Researcher: The target is a bacterial tRNA 5-carboxymethoxyuridine methyltransferase, possibly just one domain of it, and the binder is a nanobody. Residues are numbered sequentially along each chain.
Target sequence: MTPVSGTQGYGENAAALADQYESIAFADVHRDVAHLIPAAPSRIADIGAGSGRDAAALARMGHAVVAVEPTPELRQEGQRRHALPNLEWVDDALPDLALLRRQGRAFDVIMLTAVWMHLDANERRQGMQALAALLAPQGQILMSLRHGPVPPGRRMFDVPAQETIALAADHGLSSHHLSEREDMLDRADVSWSFLGLRRG
Starting nanobody: EVQLLESGGGLVQPGGSLRLSCAASGRSSNFLIMAWFRQAPGKERELVSEIWITGNANYADSVKGRFTISRDNSKNTLYLQMNSLKPEDTAVYYCNAGLVYLDDRFDYWGQGTLVTVSS
Where does the nanobody sit?

Modeller: On a mixed surface. One part is greasy and polar, with target residues Asn13, Ala16, Leu17, Gln20 and Tyr21. Another is rich in arginine, with Arg53, Arg146, Arg154, Arg181 and Arg187, and Met184, Leu185 and Trp192 lie nearby. In the starting model, binder Leu32 in CDR1 covers target Ala16, Leu17 and Gln20, while Trp52, Thr54 and Asn56 in CDR2 meet target Asn13. CDR3 supplies the rest, including binder Asp104, which pairs with target Arg146 and Arg187. The structures, and every verdict on binding, come from a prediction model's scoring of the interface; nothing here is measured.

Researcher: Take two neighbours in CDR3, L102E and D103S. How does that candidate fare?

Modeller: It is expected to hurt, so the start remains the running best. Leu102 packs against target Val29 and Trp192, while Asp103 only grazes Tyr21 and Ala114. The edited loop has no dependable placement. Losing Leu102's greasy contact may be part of the cost, but the two edits aren't separated.

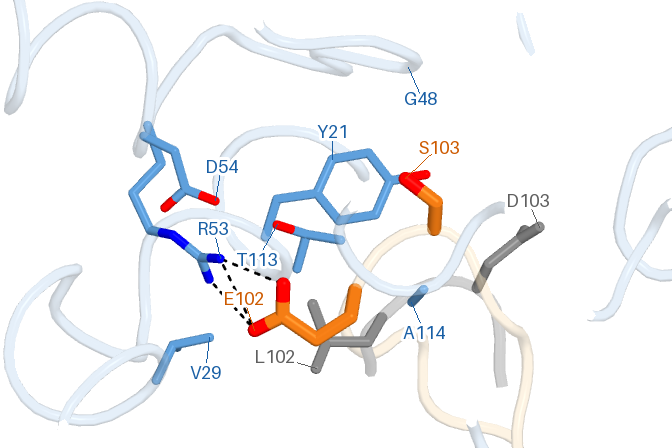
Binder edits L102E and D103S near target Val29, Arg53 and Ala114, with old side chains gray, new ones orange and target residues blue. Dashes in these pictures mark polar contacts in a single prediction; the text counts only contacts that most of the models share.

Researcher: And Y101H, L102E and D103N together?

Modeller: This candidate is predicted to be harmful, and the running best stays. Before the edits, binder Tyr101 packs on target Ile24, Met184 and Leu185, beside Leu102's contacts with Val29 and Trp192. Afterwards none of the three edited residues is placed reliably. Giving up two greasy side chains at once plausibly costs packing, though no single edit can be blamed.

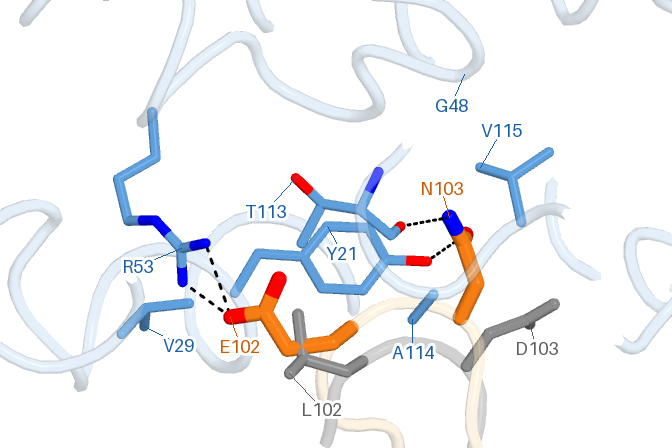
Binder edits L102E and D103N near target Val29, Arg53 and Thr113.

Researcher: What about V100I with F106V, also in CDR3?

Modeller: It is predicted to be strongly advantageous and becomes the running best. Val100 touches only target Tyr21; Ile100 reaches Leu17 and Gln20 as well, and its backbone hydrogen-bonds to Gln20. Val106 keeps Phe106's contacts with target Leu185 and Arg187 despite being smaller. The likeliest reason is the extra greasy contact from Ile100, but the edits were made together.

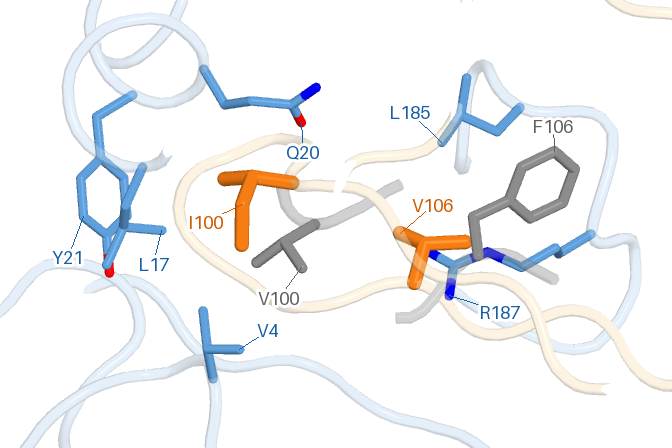
Binder edits V100I and F106V near target Leu17, Gln20, Tyr21, Leu185 and Arg187.

Researcher: On that background, consider S28T in CDR1 with Y101G, L102E and R105W in CDR3.

Modeller: The set is expected to help, and it is carried forward. Residue 28 has no steady target contact before or after. Gly101 gives up Tyr101's packing on target Met184 and Leu185. Glu102 leaves Val29 but forms a salt bridge with target Arg181 and hydrogen bonds to Trp192 and the backbone of Met184, despite sitting near the like-charged Asp183. Trp105 packs on target Pro3 and Arg154, where Arg105 had faced Arg154 with the same charge. Better charge matching is a reasonable explanation, with the credit shared among the edits.

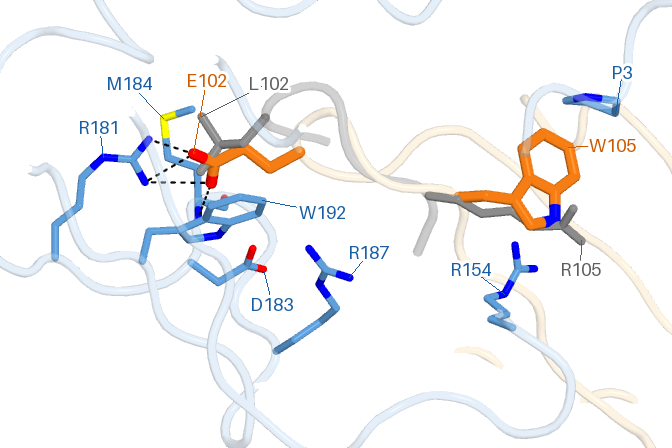
Binder edits L102E and R105W near target Pro3, Arg154, Arg181, Met184 and Trp192.

Researcher: Now F31Y in CDR1, plus L99W, I100L and D107V in CDR3?

Modeller: That combination is predicted to be severely damaging, so the running best is unchanged. Leu100 still packs on target Gln20 and Tyr21 but loses Leu17 and the backbone hydrogen bond to Gln20. Binder Asn30 loses its own backbone bond to Gln20 too. Trp99 gains target Leu185 and Val107 gains Arg154, while residue 31 touches nothing steadily either way. The new packing probably doesn't repay the polar contacts lost around Gln20.

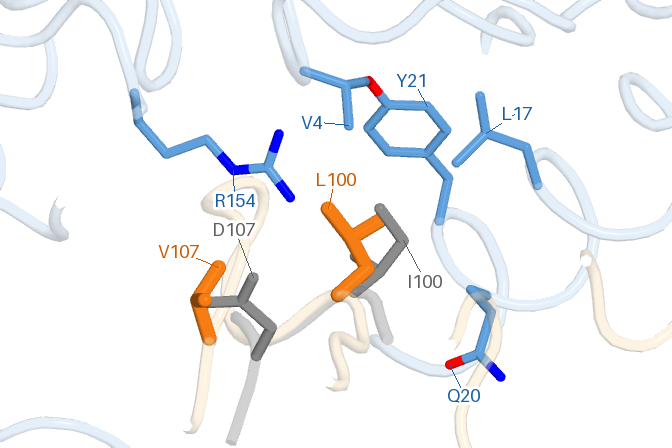
Binder edits I100L and D107V near target Leu17, Gln20, Tyr21 and Arg154.

Researcher: How about N58D in CDR2 with D103L and D107P in CDR3?

Modeller: It is expected to hurt, and the running best stands. Asp103 has a salt bridge with target Arg53; Leu103 packs on Val29, Trp192 and Phe194 instead, and the whole pose shifts. Binder Glu102 loses its contacts with target Trp192, though it gains a salt bridge with Arg31. Pro107 picks up target Pro151, and residue 58 has no steady contact in either version. Losing the charge opposite Arg53 is a plausible cost, but not an isolated one.

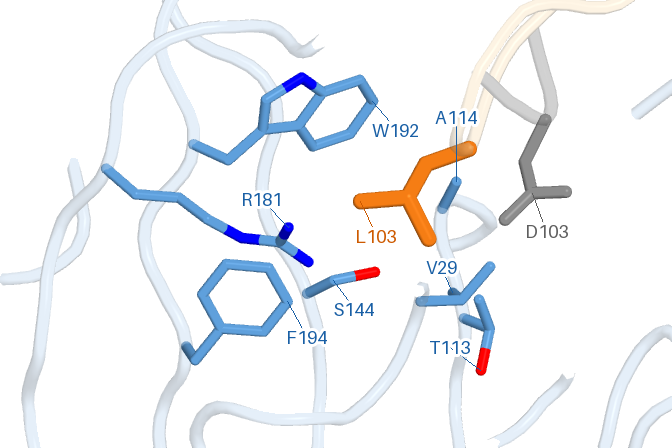
Binder edit D103L near target Val29, Trp192 and Phe194.

Researcher: Next, L32D in CDR1, I53D in CDR2, and L99M and D107N in CDR3.

Modeller: This one is predicted to be highly damaging and is not kept. Leu32 packs on target Ala16, Leu17 and Gln20, whereas Ile53 and Leu99 make only fleeting contact and Asp107 none that is steady. None of the replacements has a trustworthy position. A charged side chain probably suits the greasy patch under residue 32 poorly.

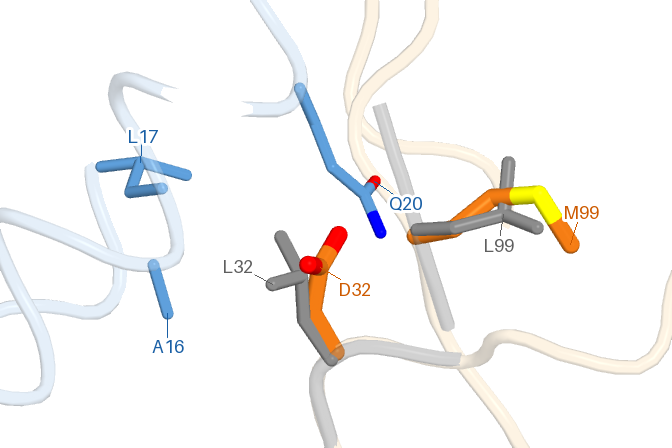
Binder edits L32D and L99M, laid onto the earlier design's pose, near target Ala16, Leu17 and Gln20.

Researcher: Then N30L in CDR1 with G101Y and D103N in CDR3?

Modeller: It is predicted to be harmful, leaving the running best in place. Tyr101 does regain packing on target Ile24, Met184 and Leu185. However, Leu30 loses the backbone hydrogen bond to Gln20, and binder Glu102 drops its hydrogen bonds to Trp192 and the Met184 backbone. Asn103 still hydrogen-bonds to target Arg53, but being neutral it can't form the salt bridge, which may contribute.

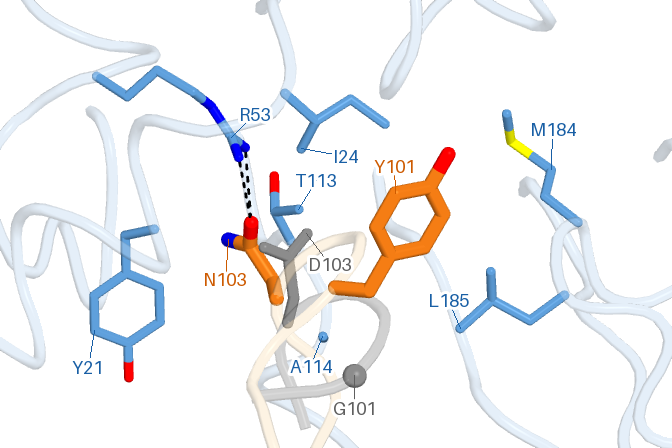
Binder edits D103N and G101Y near target Ile24, Arg53, Thr113, Met184 and Leu185.

Researcher: What of F31I, T54N, E102D and D107Q?

Modeller: The candidate is expected to hurt badly, so nothing is carried forward. Asp102 shows the same modelled contacts as Glu102, including the salt bridge with target Arg181. Asn54 keeps the hydrogen bond to Asn13 but no longer packs on Glu12. Residue 31 still has no steady contact, and Gln107 merely brushes target Pro152 and Arg154. These contacts don't explain so large a drop.

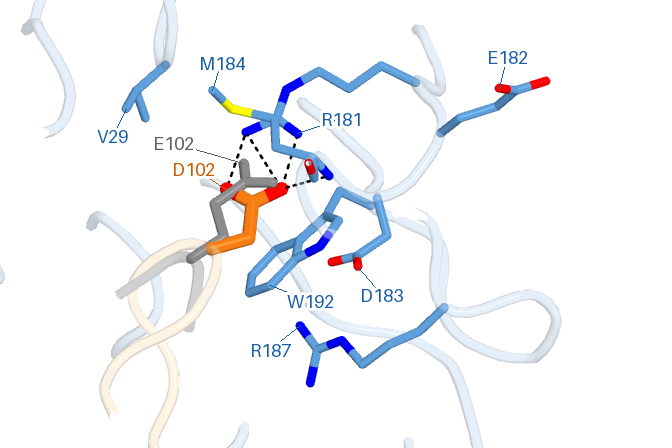
Binder edit E102D near target Arg181, Asp183, Met184 and Trp192.

Researcher: And T54R and N58S in CDR2, with G101P and D104T in CDR3?

Modeller: Predicted to be very damaging; the running best stays. Asp104 holds salt bridges with target Arg146 and Arg187, and Thr104 replaces them with packing on Met117. Arg54 loses the hydrogen bond to target Asn13, Pro101 packs on Leu185, and residue 58 remains without steady contact. An uncharged residue facing two arginines is the likeliest weakness, though the other edits may add to it.

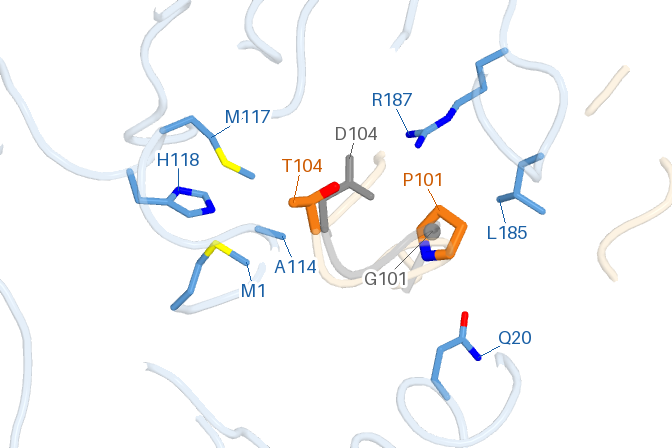
Binder edits D104T and G101P near target Met117, Leu185 and Arg187.

Researcher: Consider F31I in CDR1 again, now with G98S and L99K in CDR3.

Modeller: This set is predicted to be helpful and becomes the running best. Its direct contacts are slim: Ile31 has none that is steady, Ser98 just grazes target Arg154, and Lys99 touches Gln20 as lightly as Leu99 did. Binder Trp105 also packs on target Leu17 now. That may help a little, but the contacts don't really account for the gain.

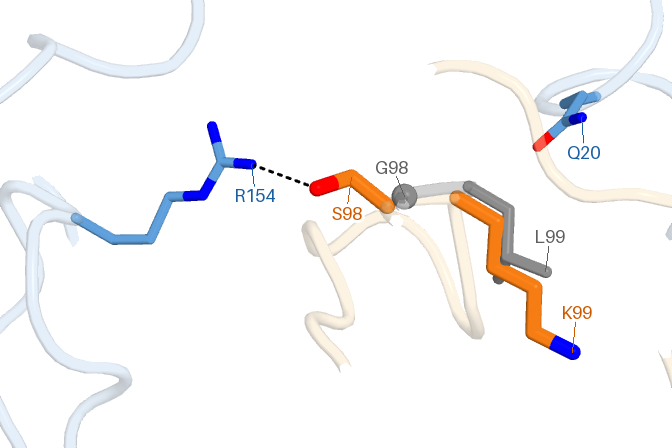
Binder edits G98S and L99K near target Gln20 and Arg154.

Researcher: What if W52L in CDR2 joins S98L and E102P in CDR3?

Modeller: It is expected to hurt greatly, and the running best is kept. Trp52 packs on target Tyr10 and Asn13, and Glu102 holds Arg181, Trp192 and the Met184 backbone; Ser98 contributes little. The edited residues have no reliable pose. Proline can't supply the negative charge that pairs with Arg181, a probable part of the loss.

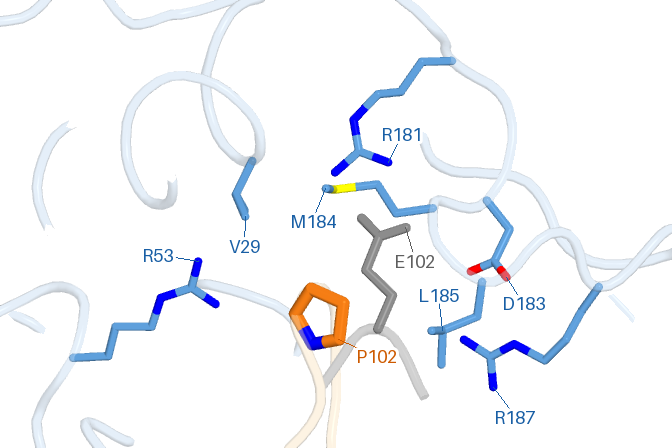
Binder edit E102P near target Arg181, Asp183, Met184 and Leu185.

Researcher: How do N30L, W52Y and I100L do together?

Modeller: They are predicted to be seriously harmful, so the running best doesn't change. Asn30 and Ile100 each make a backbone hydrogen bond to target Gln20, Ile100 also packs on Leu17 and Tyr21, and Trp52 covers Tyr10 and Asn13. No replacement is placed with confidence. Tyrosine is aromatic but smaller than tryptophan, so reduced coverage is possible, yet the edits can't be told apart.

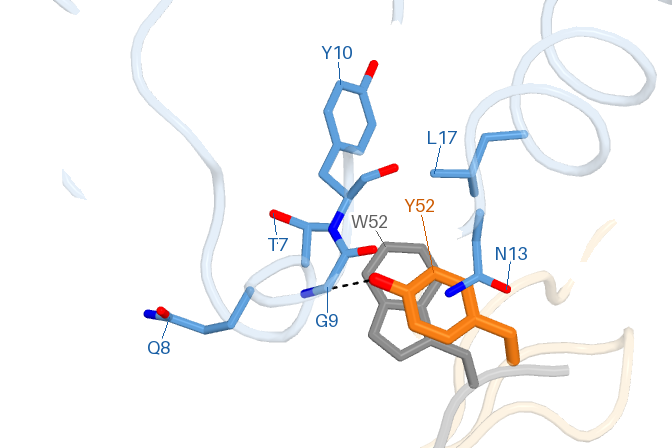
Binder edit W52Y near target Tyr10, Asn13 and Leu17.

Researcher: And I100T with W105V?

Modeller: This pair is expected to hurt, and the running best remains. Thr100 keeps the backbone hydrogen bond to target Gln20 and adds a side-chain one, but loses packing on Leu17. Val105 still packs on target Arg154 and also gives up Leu17. Two smaller side chains leaving the same greasy residue probably outweigh one new polar contact.

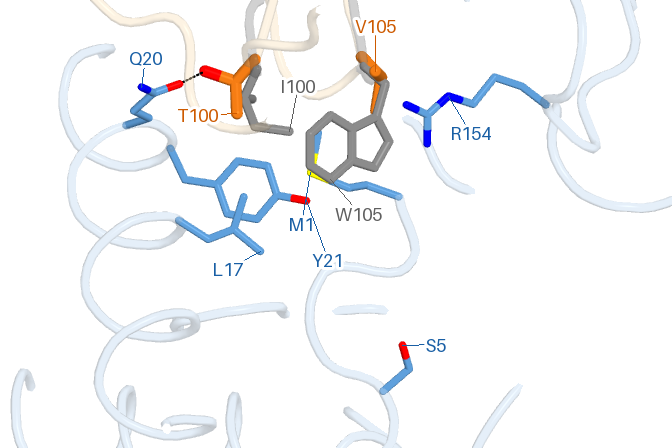
Binder edits I100T and W105V near target Leu17, Gln20, Tyr21 and Arg154.

Researcher: What about L32A in CDR1 with D103F and D107E in CDR3?

Modeller: It is predicted to be heavily damaging, and the running best holds. Leu32 packs on target Ala16, Leu17 and Gln20, while Asp103 and Asp107 form salt bridges with Arg53 and Arg154. The edited residues have no dependable pose. Alanine offers less greasy surface and phenylalanine no charge, so both may contribute.

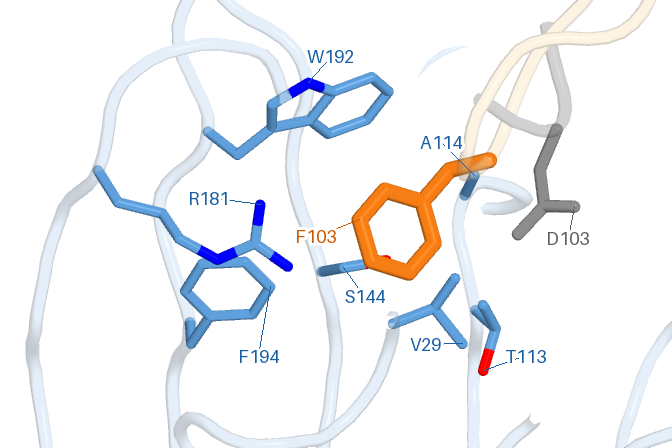
Binder edit D103F near target Val29, Thr113, Trp192 and Phe194.

Researcher: Which design is best overall, then?

Modeller: The one carrying F31I, G98S and L99K on top of the two earlier sets that were kept. It is predicted to bind far better than the start.
Final nanobody: EVQLLESGGGLVQPGGSLRLSCAASGRTSNILIMAWFRQAPGKERELVSEIWITGNANYADSVKGRFTISRDNSKNTLYLQMNSLKPEDTAVYYCNASKIGEDDWVDYWGQGTLVTVSS

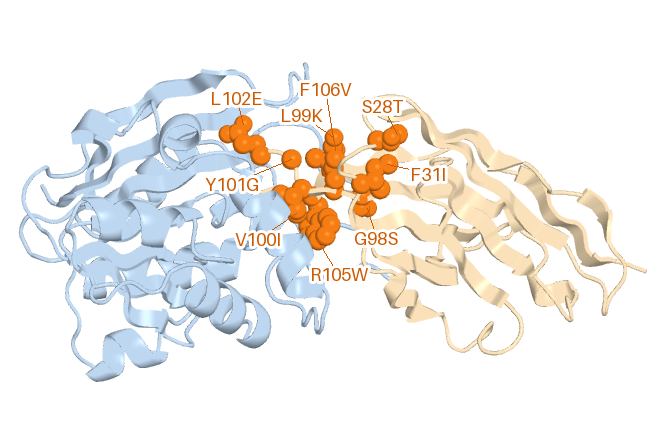
The whole final complex, with the target pale blue, the binder pale orange and the side chains that differ from the start shown as orange spheres.

Researcher: So what does this target want from a binder?

Modeller: The predictions favor greasy bulk on one side and negative charge on the other. Leucine at binder 32 suits target Ala16, Leu17 and Gln20; aspartate and alanine there both appear in strongly damaging sets. Isoleucine at 100 is favored over valine, leucine and threonine, and tryptophan at 52 and 105 adds broad contact.

Opposite the arginines, the best design keeps acids: Glu102 for Arg181, Asp103 for Arg53, Asp104 for Arg146 and Arg187, and Asp107 for Arg154. Glu102 comes with a caution, since it fails in two early sets and helps only alongside other edits. Even a shorter acid there sits in a badly damaging set.

In CDR2, small polar residues at 54 and 56 suit target Asn13. What to avoid is neutral or greasy replacements at the acidic positions, and charge or lost bulk at 32. Most edits were tried in groups, so these are leanings rather than proven rules, and whether any of these designs really binds is unknown.